# An antibody Fv against a DUF5615 domain-containing protein

The target was a bacterial DUF5615 domain-containing protein, with the sequence: MNANSTFKFIIDVGVGRSVEEWLKSQEFTVVAIGSINPEMKDSDIIQLANMKDAIIITMDKDFGELVFREKNTHKGILLLR

The starting Fv, with its heavy and light chains each numbered sequentially, was: VH: QVQLVQSGAEVKKPGSSVKVSCKASGGSDGTYWYSWVRQAPGQGLEWMGWILPPLDFPNYAQKFQGRVIITADESSNTAYMELNSLKSEDTAVYYCAKSSYVHIESGGGSRREFKNIWGQGTMVTVSS VL: DIVLTQTPLSLPVSLGDQASISCRSSQSLDSRDGRASLHWYLQKPGQSPKLLIYKDSIRYSGVPDRFSGSGSGTDFTLKISRVEAEDLGVYFCSQFHIFQPMTFGAGTKLELK

This is the structural model for those sequences.
């Protein structure tokens, strides 16, 4: 069983579809927040990620820096620039 | 064109269980979720639960907690709802629905549209 | 749970009438984009429910412009500017949030006088 089958990603609104598609091509589990609720609050995104031990990917600098500073996620956050 | 096709009508005895399937056809890429809703004869709509398949994340109405199991198989594009310990009050049409906000490329930009599709319903009759 | 209260429960009309259906929520349904997470469905006799309006005011694809939704916070309205025979059936309001139970109003039956 390869390690890719255990990684889960939650893709914030604003992250391009090429990132989502690349992650899926690597057989990671991927959930795009924009497909569930484009207006999902940052607190709800964090809660979902922590409930499911998923890594958050965002391009929102303020969201990324807040999560990083407060360390309020189980698996962390990737801030893309 | 996406369609949801549900399994056929069932007649059950009190105390037994039923498992209804809901198969999506015509494409299912991206993130989506399934909802299960029932309607007793002559009554309104009653939400039973939903599932976000990639995360295996079901959520159940309190009324059905402990009696309902909602699952999904992404490889077959099929959702399932199992209701245990059936009572005559569980006689209803059971619907599945599939939902997603889908990317639309238009006019030099992109936006999202909500897509919401319902199955045809499955009549479950519970009688002694 | 969020309770949705629809009024009226029965709305007799003549074809061509305007119709107005109210939905009141026990809690605010506002979201950060200035819209509310309140949706409207129509169920015609013998059919599955179909989405008409989502996020309080956005018409679903293929829904005629005689249907309009409005409201915010806890008070929402669905209006039909000119009722046609195909509009008859039961209208439900509904709300959805990822961490809370989805709920429906009791329904409003739009029927001929």
């Amino acid at each position: 069983m390869n390690a890719n089958s255990t990684f889960k990603f939650i893709i914030d609104v604003g992250v391009g579809r090429s990132v989502e598609e690349w992650l899926k091509s690597q057989e990671f589990t991927v959930v795009a927040i924009g497909s569930i609720n484009p207006e999902m609050k940052d607190s709800d995104i964090i809660q979902l990620a922590n409930m499911k031990d998923a890594i958050i990917i965002t391009m929102d600098k303020d969201f990324g820096e807040l999560v990083f500073r407060e360390k309020n996620t189980h698996k962390g956050i990737l801030l893309l620039r | 064109q996406v369609q949801l096709v549900q399994s056929g009508a069932e007649v059950k005895k009190p105390g037994s269980s039923v498992k209804v399937s809901c198969k999506a056809s015509g494409g299912s890429d991206g993130t989506y979720w399934y909802s299960w809703v029932r309607q007793a004869p002559g009554q309104g709509l009653e939400w039973m639960g939903w599932i976000l398949p990639p995360l295996d994340f079901p959520n159940y109405a309190q009324k059905f907690q402990g009696r309902v199991i909602i699952t999904a198989d992404e490889s077959s594009n099929t959702a399932y709802m199992e209701l245990n310990s059936l009572k005559s009050e569980d006689t209803a049409v059971y619907y599945c629905a599939k939902s997603s906000y889908v990317h639309i490329e238009s006019g030099g930009g992109s936006r999202r549209e909500f897509k919401n599709i319902w199955g045809q319903g499955t009549m479950v009759t519970v009688s002694s | 749970d969020i309770v949705l209260t629809q009024t009226p429960l029965s709305l007799p009309v003549s074809l061509g009438d305007q119709a107005s259906i109210s939905c009141r929520s026990s809690q605010s349904l506002d979201s950060r984009d200035g819209r509310a997470s309140l949706h409207w469905y129509l169920q015609k006799p013998g059919q599955s429910p179909k989405l008409l309006i989502y996020k309080d005011s956005i018409r679903y694809s293929g829904v005629p412009d005689r249907f309009s939704g409005s409201g915010s916070g806890t008070d929402f309205t669905l209006k039909i500017s000119r009722v046609e025979a195909e509009d008859l059936g039961v209208y439900f309001c509904s709300q959805f949030h990822i961490f809370q139970p989805m709920t429906f109003g009791a329904g409003t039956k739009l029927e001929l006088k």

All structures and effects on binding described here came from prediction, and none from laboratory measurement.

## Heavy CDR2 and the light-chain loops

The first variant combined heavy Leu52→Phe with light Asp33→Asn and His97→Tyr. Per the model, it probably impaired recognition of the target severely. Heavy Leu52 had rested against target Val31 and Ile36, light Asp33 had adjoined target Glu39, and light His97 had hydrogen-bonded to target Asp44. The larger rings may have fitted poorly, but the variant could not be placed reliably enough to tell.

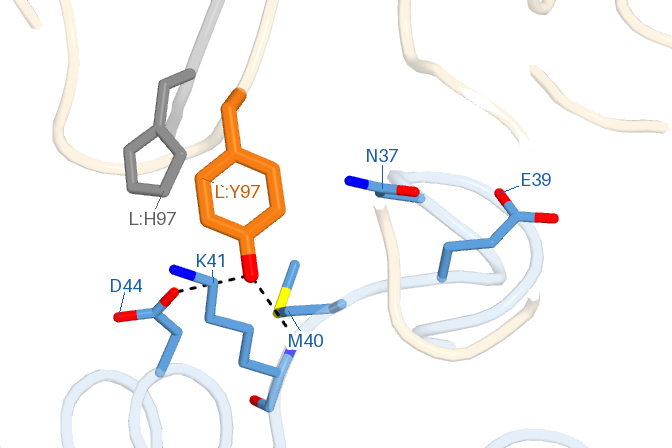
Light His97→Tyr near target Glu39, Met40, Lys41 and Asp44, with the old side chain gray, the new one orange and target residues blue. Here and below, any dashes link polar atoms that lie close in one sampled model; the description keeps to bonds found in a majority of the models.

Modeling suggested that, upon heavy Leu55→Glu and Ser100→Gly with light Ile98→Ser, the binder lost affinity. Heavy Leu55 had nestled among target Lys8, Val31, Leu48 and Lys52, whereas glutamate touched only Thr29 and Val31. Light Ser98 gave up target Met40 and Leu48 for a hydrogen bond to Asp44, and heavy position 100 still just grazed target Ser35. Polar groups apparently substituted poorly for nonpolar packing, and the starting design stayed ahead.

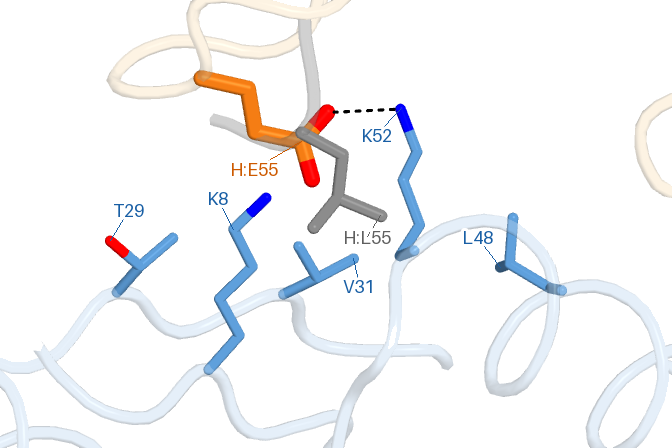
Heavy Leu55→Glu with target Lys8, Thr29, Val31, Leu48 and Lys52.

## Heavy CDR3 and the surface around target Pro38

The predicted effect of heavy Pro54→Ala, Arg111→Tyr and Arg112→Tyr on binding was favorable. In CDR3, Tyr112 lost the arginine's hydrogen bond to the backbone of target Gly34, but still lay against Gly34 and Pro38 and also reached Val13. A broad ring plausibly suited this uncharged patch, though its contribution was not isolated. Heavy Ala54 only brushed the target, and position 111 made no lasting contact with either side chain. All three replacements were carried forward.

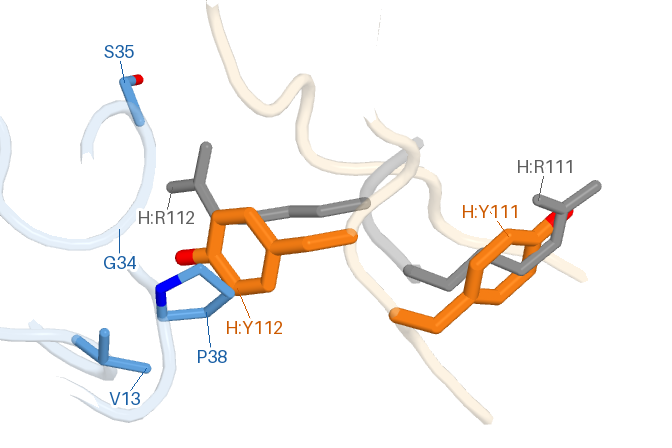
Heavy Arg112→Tyr and Arg111→Tyr with target Val13, Gly34, Ser35 and Pro38.

With heavy Ala54→Pro, Ile104→Val and Tyr112→Trp, the modeled hold on the target was essentially unchanged. Tryptophan covered target Val13, Gly34 and Pro38 just as tyrosine had, suggesting that either ring could serve. The restored proline regained target Val31, while heavy position 104 stayed out of the interface. The variant was not adopted.

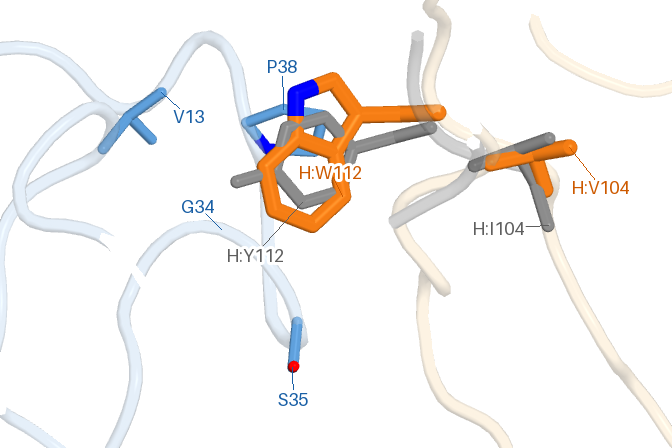
Heavy Tyr112→Trp and Ile104→Val with target Val13, Gly34, Ser35 and Pro38.

Had heavy Leu52→Ile and Tyr112→Asn been adopted with light Ile98→Asp, the result was predicted to bind less well than the best design so far. Heavy Ile52 still met target Ile36, but Asn112 reached only Pro38. Light Asp98 exchanged packing on target Ile36, Met40 and Leu48 for a salt bridge to Lys41, and brought its negative charge close to Asp44. Light His97 also lost its bond to that aspartate. The new ion pair seemingly could not offset these costs.

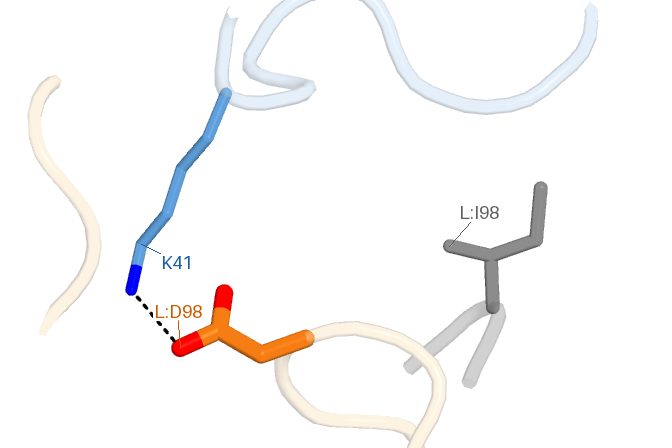
Light Ile98→Asp with target Lys41, the old binder superimposed on the new pose.

Per the model, heavy Ala54→Glu, Asp56→Trp and Tyr112→Ser probably weakened recognition greatly. Heavy Glu54 formed a salt bridge with target Lys24, and Trp56 preserved a backbone hydrogen bond to target Lys52. Heavy Ser112, however, lost target Val13 and Gly34, while heavy Tyr101 lost one of its bonds to target Ser35. A poorer seating of CDR3 was a possible cause, and the variant was discarded.

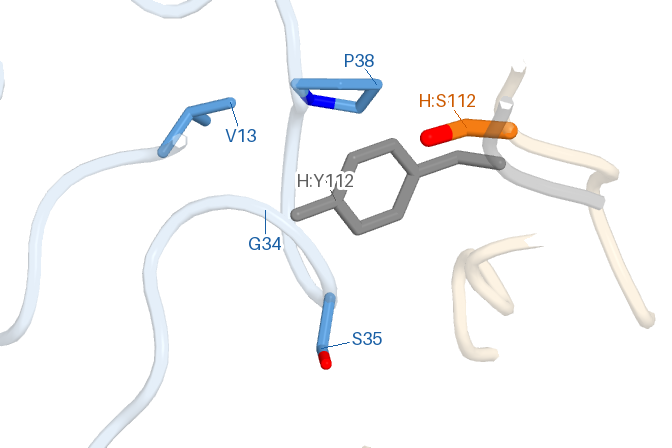
Heavy Tyr112→Ser with target Val13, Gly34, Ser35 and Pro38.

## The target helix bearing Leu48, and its surroundings

Modeling suggested that affinity fell upon heavy Phe57→Gln with light Ser31→Thr and Asp33→Asn. In CDR2, heavy Phe57 had spanned target Leu48, Met51 and Lys52. Glutamine offered only a hydrogen bond to Lys52, and nearby heavy Leu55 slipped off target Leu48. In the light chain, Thr31 bonded to target Glu39 and Asn33 removed a like charge beside it. Those apparent gains did not rescue the variant, perhaps because the helix had lost much of its nonpolar cover.

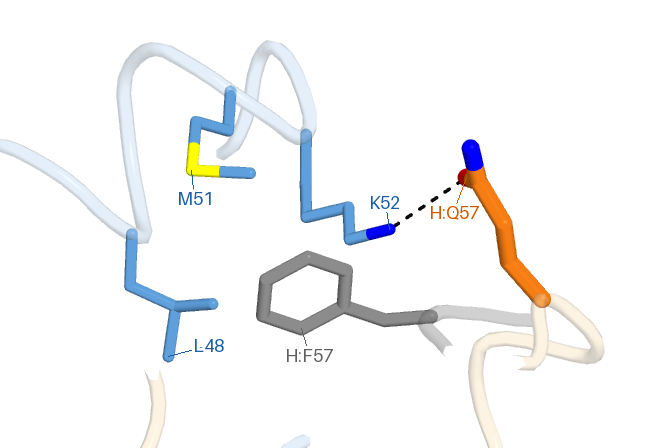
Heavy Phe57→Gln with target Leu48, Met51 and Lys52.

The computed effect of heavy Phe57→Gln and light Asp33→Asn, now joined by light His97→Phe, was detrimental. The same helix contacts disappeared. In addition, phenylalanine could not reproduce the histidine's hydrogen bond to target Asp44 and found no stable partner, while light Ile98 lost target Met40. Both glutamine variants were set aside, consistent with a preference for a hydrophobic ring at heavy position 57.

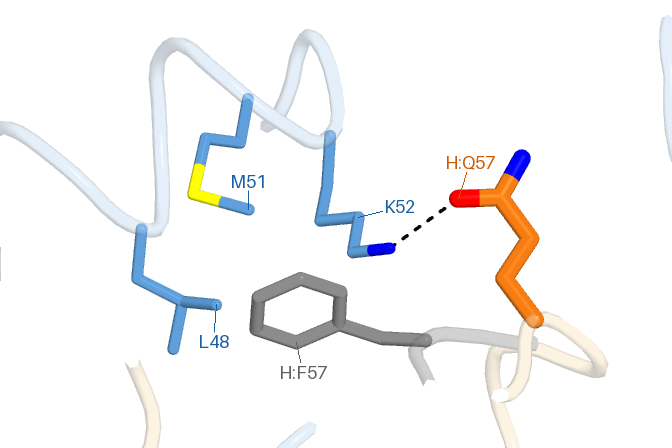
Heavy Phe57→Gln in this variant, beside target Leu48, Met51 and Lys52.

## Around target Ile36 and Glu39

With heavy Trp33→Tyr and Pro58→Thr and light Ser37→Asp, the predicted hold on the target tightened. The replaced residues' own contacts did not explain this: heavy Tyr33 only skimmed target Ile36, which the tryptophan had pressed against, and the other two positions had no consistent contact before or after. Elsewhere, heavy Leu52 and Leu55 regained target Val31 and Lys8, respectively, and light Arg32 bonded to the backbone of target Glu39. The benefit may therefore have come through loop positioning. This variant became the best design so far.

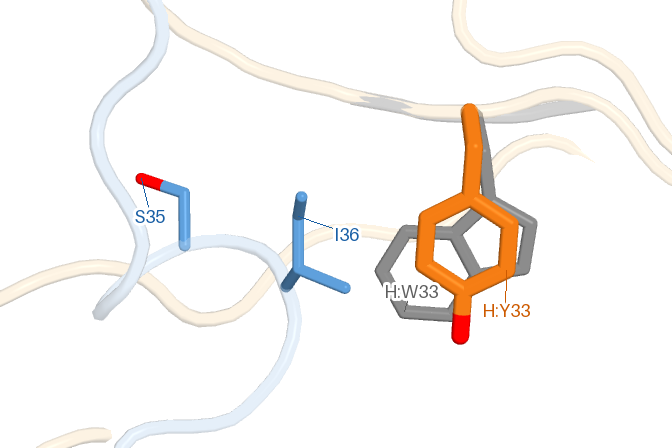
Heavy Trp33→Tyr with target Ser35 and Ile36.

Had light Asp56→Glu, Ile98→Phe and Met102→Gln gone ahead, the variant was expected merely to match the best design so far, so it was not kept. Light Phe98 retained target Met40 and Leu48 and added Ile36, while the other two positions remained clear of the target. Unlike serine and aspartate, phenylalanine preserved the hydrophobic character that this site appeared to prefer.

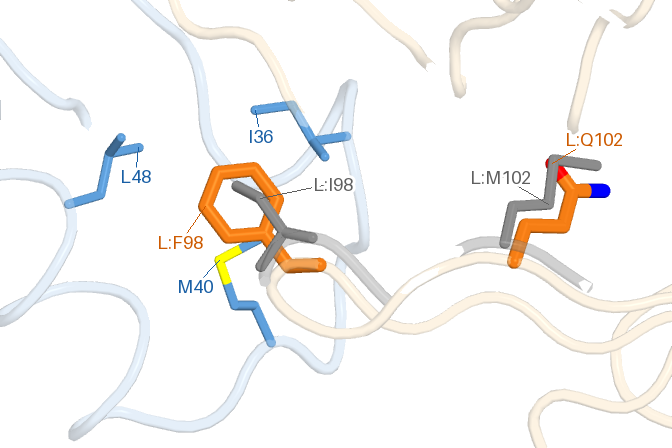
Light Ile98→Phe and Met102→Gln with target Ile36, Met40 and Leu48.

Per the model, heavy Phe57→Asn and Tyr101→Trp with light Arg32→Tyr probably impaired recognition. Heavy Asn57 lost target Leu48 and Met51, as glutamine had. Heavy Trp101 kept the backbone-to-backbone bond with target Ser35, but lost the second bond there and the contact with Asn37. Light Tyr32 gave up the arginine's salt bridge to target Glu39 and its bonds to the backbone of Glu39 and Met40. With three sites disturbed, no single cause could be assigned, and the variant was dropped.

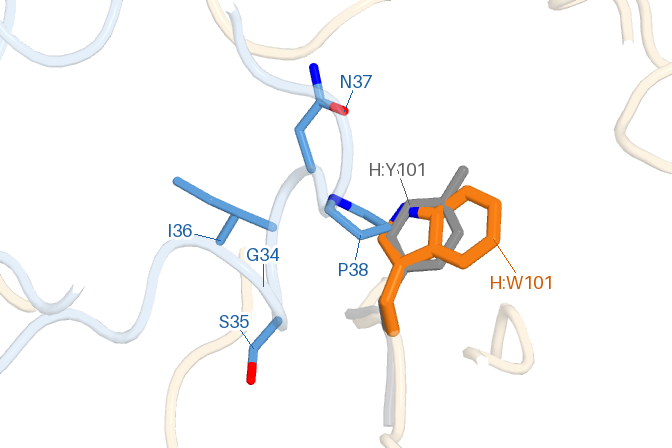
Heavy Tyr101→Trp with target Gly34, Ser35, Ile36, Asn37 and Pro38.

Modeling suggested that, upon heavy Leu52→Val and Tyr112→Leu with light Asp33→Asn, the binder lost affinity. The shorter valine kept target Ile36 but no longer reached Val31. Heavy Leu112 touched only target Pro38, like asparagine and serine before it, suggesting that hydrophobicity could not replace the reach of a ring. Light Asn33 stayed against target Glu39, but light Arg32 lost its bonds to the target backbone. Nothing was carried forward.

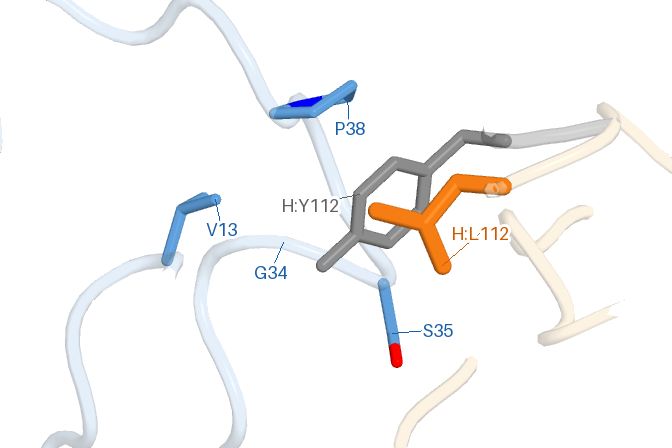
Heavy Tyr112→Leu with target Val13, Gly34, Ser35 and Pro38.

## The CDR1 loops and their neighbors

The predicted effect of heavy Thr31→Tyr with light Ser31→Lys and Phe99→Tyr was strongly detrimental. Heavy Thr31 had hydrogen-bonded to the backbone of target Ala32. Tyrosine lost that bond and target Ile36, although it spread to Glu20, Lys24 and Val30. Light Tyr99 kept its helix packing and added bonds to the backbone of target Asp44 and Leu48, while light Lys31 found no lasting partner. These plentiful contacts did not readily explain the decline, though heavy Leu52 and Leu55 parted from target Val31 and Lys8, respectively, hinting at displacement. The variant was rejected.

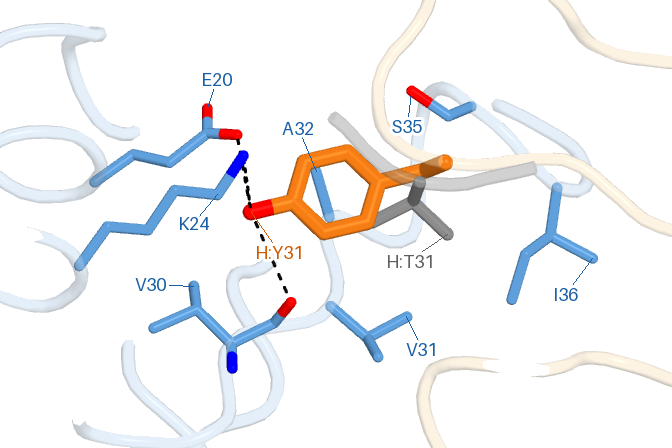
Heavy Thr31→Tyr with target Glu20, Lys24, Val30, Val31, Ala32, Ser35 and Ile36.

With heavy Thr31→Ala and Leu55→Thr and light Ile98→Tyr, the modeled hold loosened drastically. No dependable pose emerged, so any explanation rested on the former contacts. Alanine lacked the hydroxyl for bonding to target Ala32, threonine was shorter than the leucine that had met target Val31 and Leu48, and tyrosine brought a polar tip to the site at target Met40. The best design so far stood.

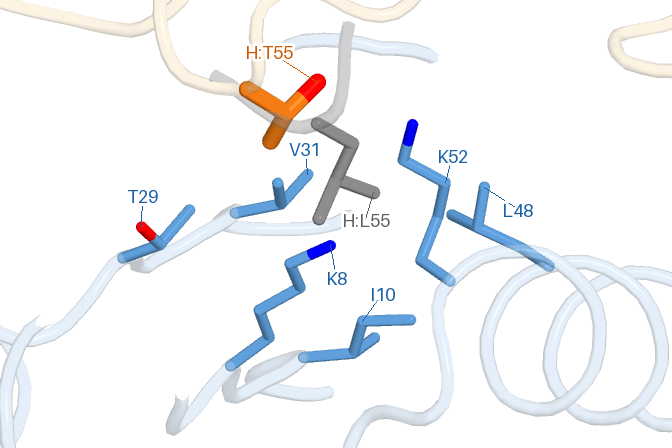
Heavy Leu55→Thr with target Lys8, Ile10, Thr29, Val31, Leu48 and Lys52.

Had heavy Thr31→Val and Tyr101→Ser been accepted with light Asp33→Phe, the best design so far was predicted to remain by far the better binder. Valine resembled threonine in shape but could not make the bond to target Ala32. Heavy Ser101 retained backbone pairing with target Ser35 while abandoning Ile36, Asn37 and Pro38. Light Phe33 still lay against target Glu39, so the heavy-chain losses seemed the likelier cause.

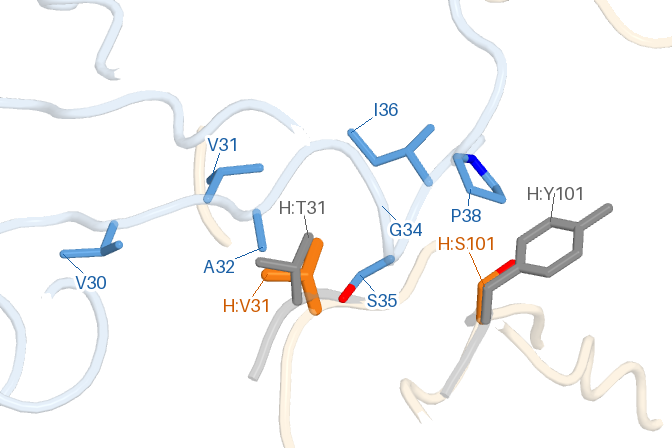
Heavy Thr31→Val and Tyr101→Ser with target Val31, Ala32, Ser35, Ile36 and Pro38.

Per the model, heavy Tyr112→Trp with light Arg32→Ser and Met102→Gln probably left recognition intact. Tryptophan again covered target Val13, Gly34 and Pro38, and light Gln102 stayed out of contact. Light Ser32 made a hydrogen bond to target Glu39 in place of the arginine's wider network, implying that the salt bridge was dispensable in this setting. The variant was not adopted.

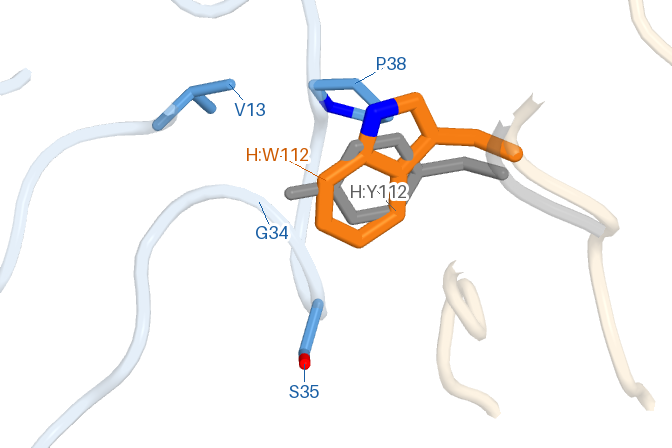
Heavy Tyr112→Trp with target Val13, Gly34, Ser35 and Pro38.

## The interface as a whole

The best design overall carried heavy Trp33→Tyr, Pro54→Ala, Pro58→Thr, Arg111→Tyr and Arg112→Tyr, together with light Ser37→Asp. Its interface was modeled with confidence, and it was predicted to bind far better than the starting Fv.

Its sequence was: VH: QVQLVQSGAEVKKPGSSVKVSCKASGGSDGTYYYSWVRQAPGQGLEWMGWILPALDFTNYAQKFQGRVIITADESSNTAYMELNSLKSEDTAVYYCAKSSYVHIESGGGSYYEFKNIWGQGTMVTVSS VL: DIVLTQTPLSLPVSLGDQASISCRSSQSLDSRDGRADLHWYLQKPGQSPKLLIYKDSIRYSGVPDRFSGSGSGTDFTLKISRVEAEDLGVYFCSQFHIFQPMTFGAGTKLELK

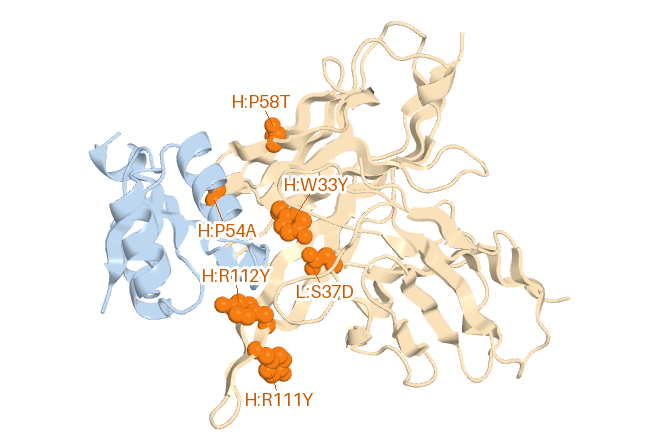
The final complex, with the target pale blue, the binder pale orange and side chains differing from the start as orange spheres.

Because replacements always came in groups, the preferences at single positions remained inferences. The predictions favored broad nonpolar cover of the target's Val31 strand, Met40 and Leu48 helix, supplied by heavy Leu52, Leu55 and Phe57, light Phe99, and isoleucine or phenylalanine at light 98. Along target Gly34 to Pro38, they favored tyrosine at heavy 101 and a large ring, tyrosine or tryptophan, at heavy 112.

The favored polar contacts were heavy Thr31 bonding to the backbone of target Ala32, light His97 bonding to target Asp44, and a hydrogen-bond donor at light 32, arginine or serine, facing target Glu39.

The predictions argued against trading hydrophobic packing for isolated hydrogen bonds or salt bridges, shrinking the heavy CDR3 rings, or replacing heavy Thr31 or Leu52. Even removing the apparent repulsion between light Asp33 and target Glu39 never featured in an improved variant. This target appeared to favor a binder that kept its nonpolar surfaces covered and its backbone hydrogen bonds in place.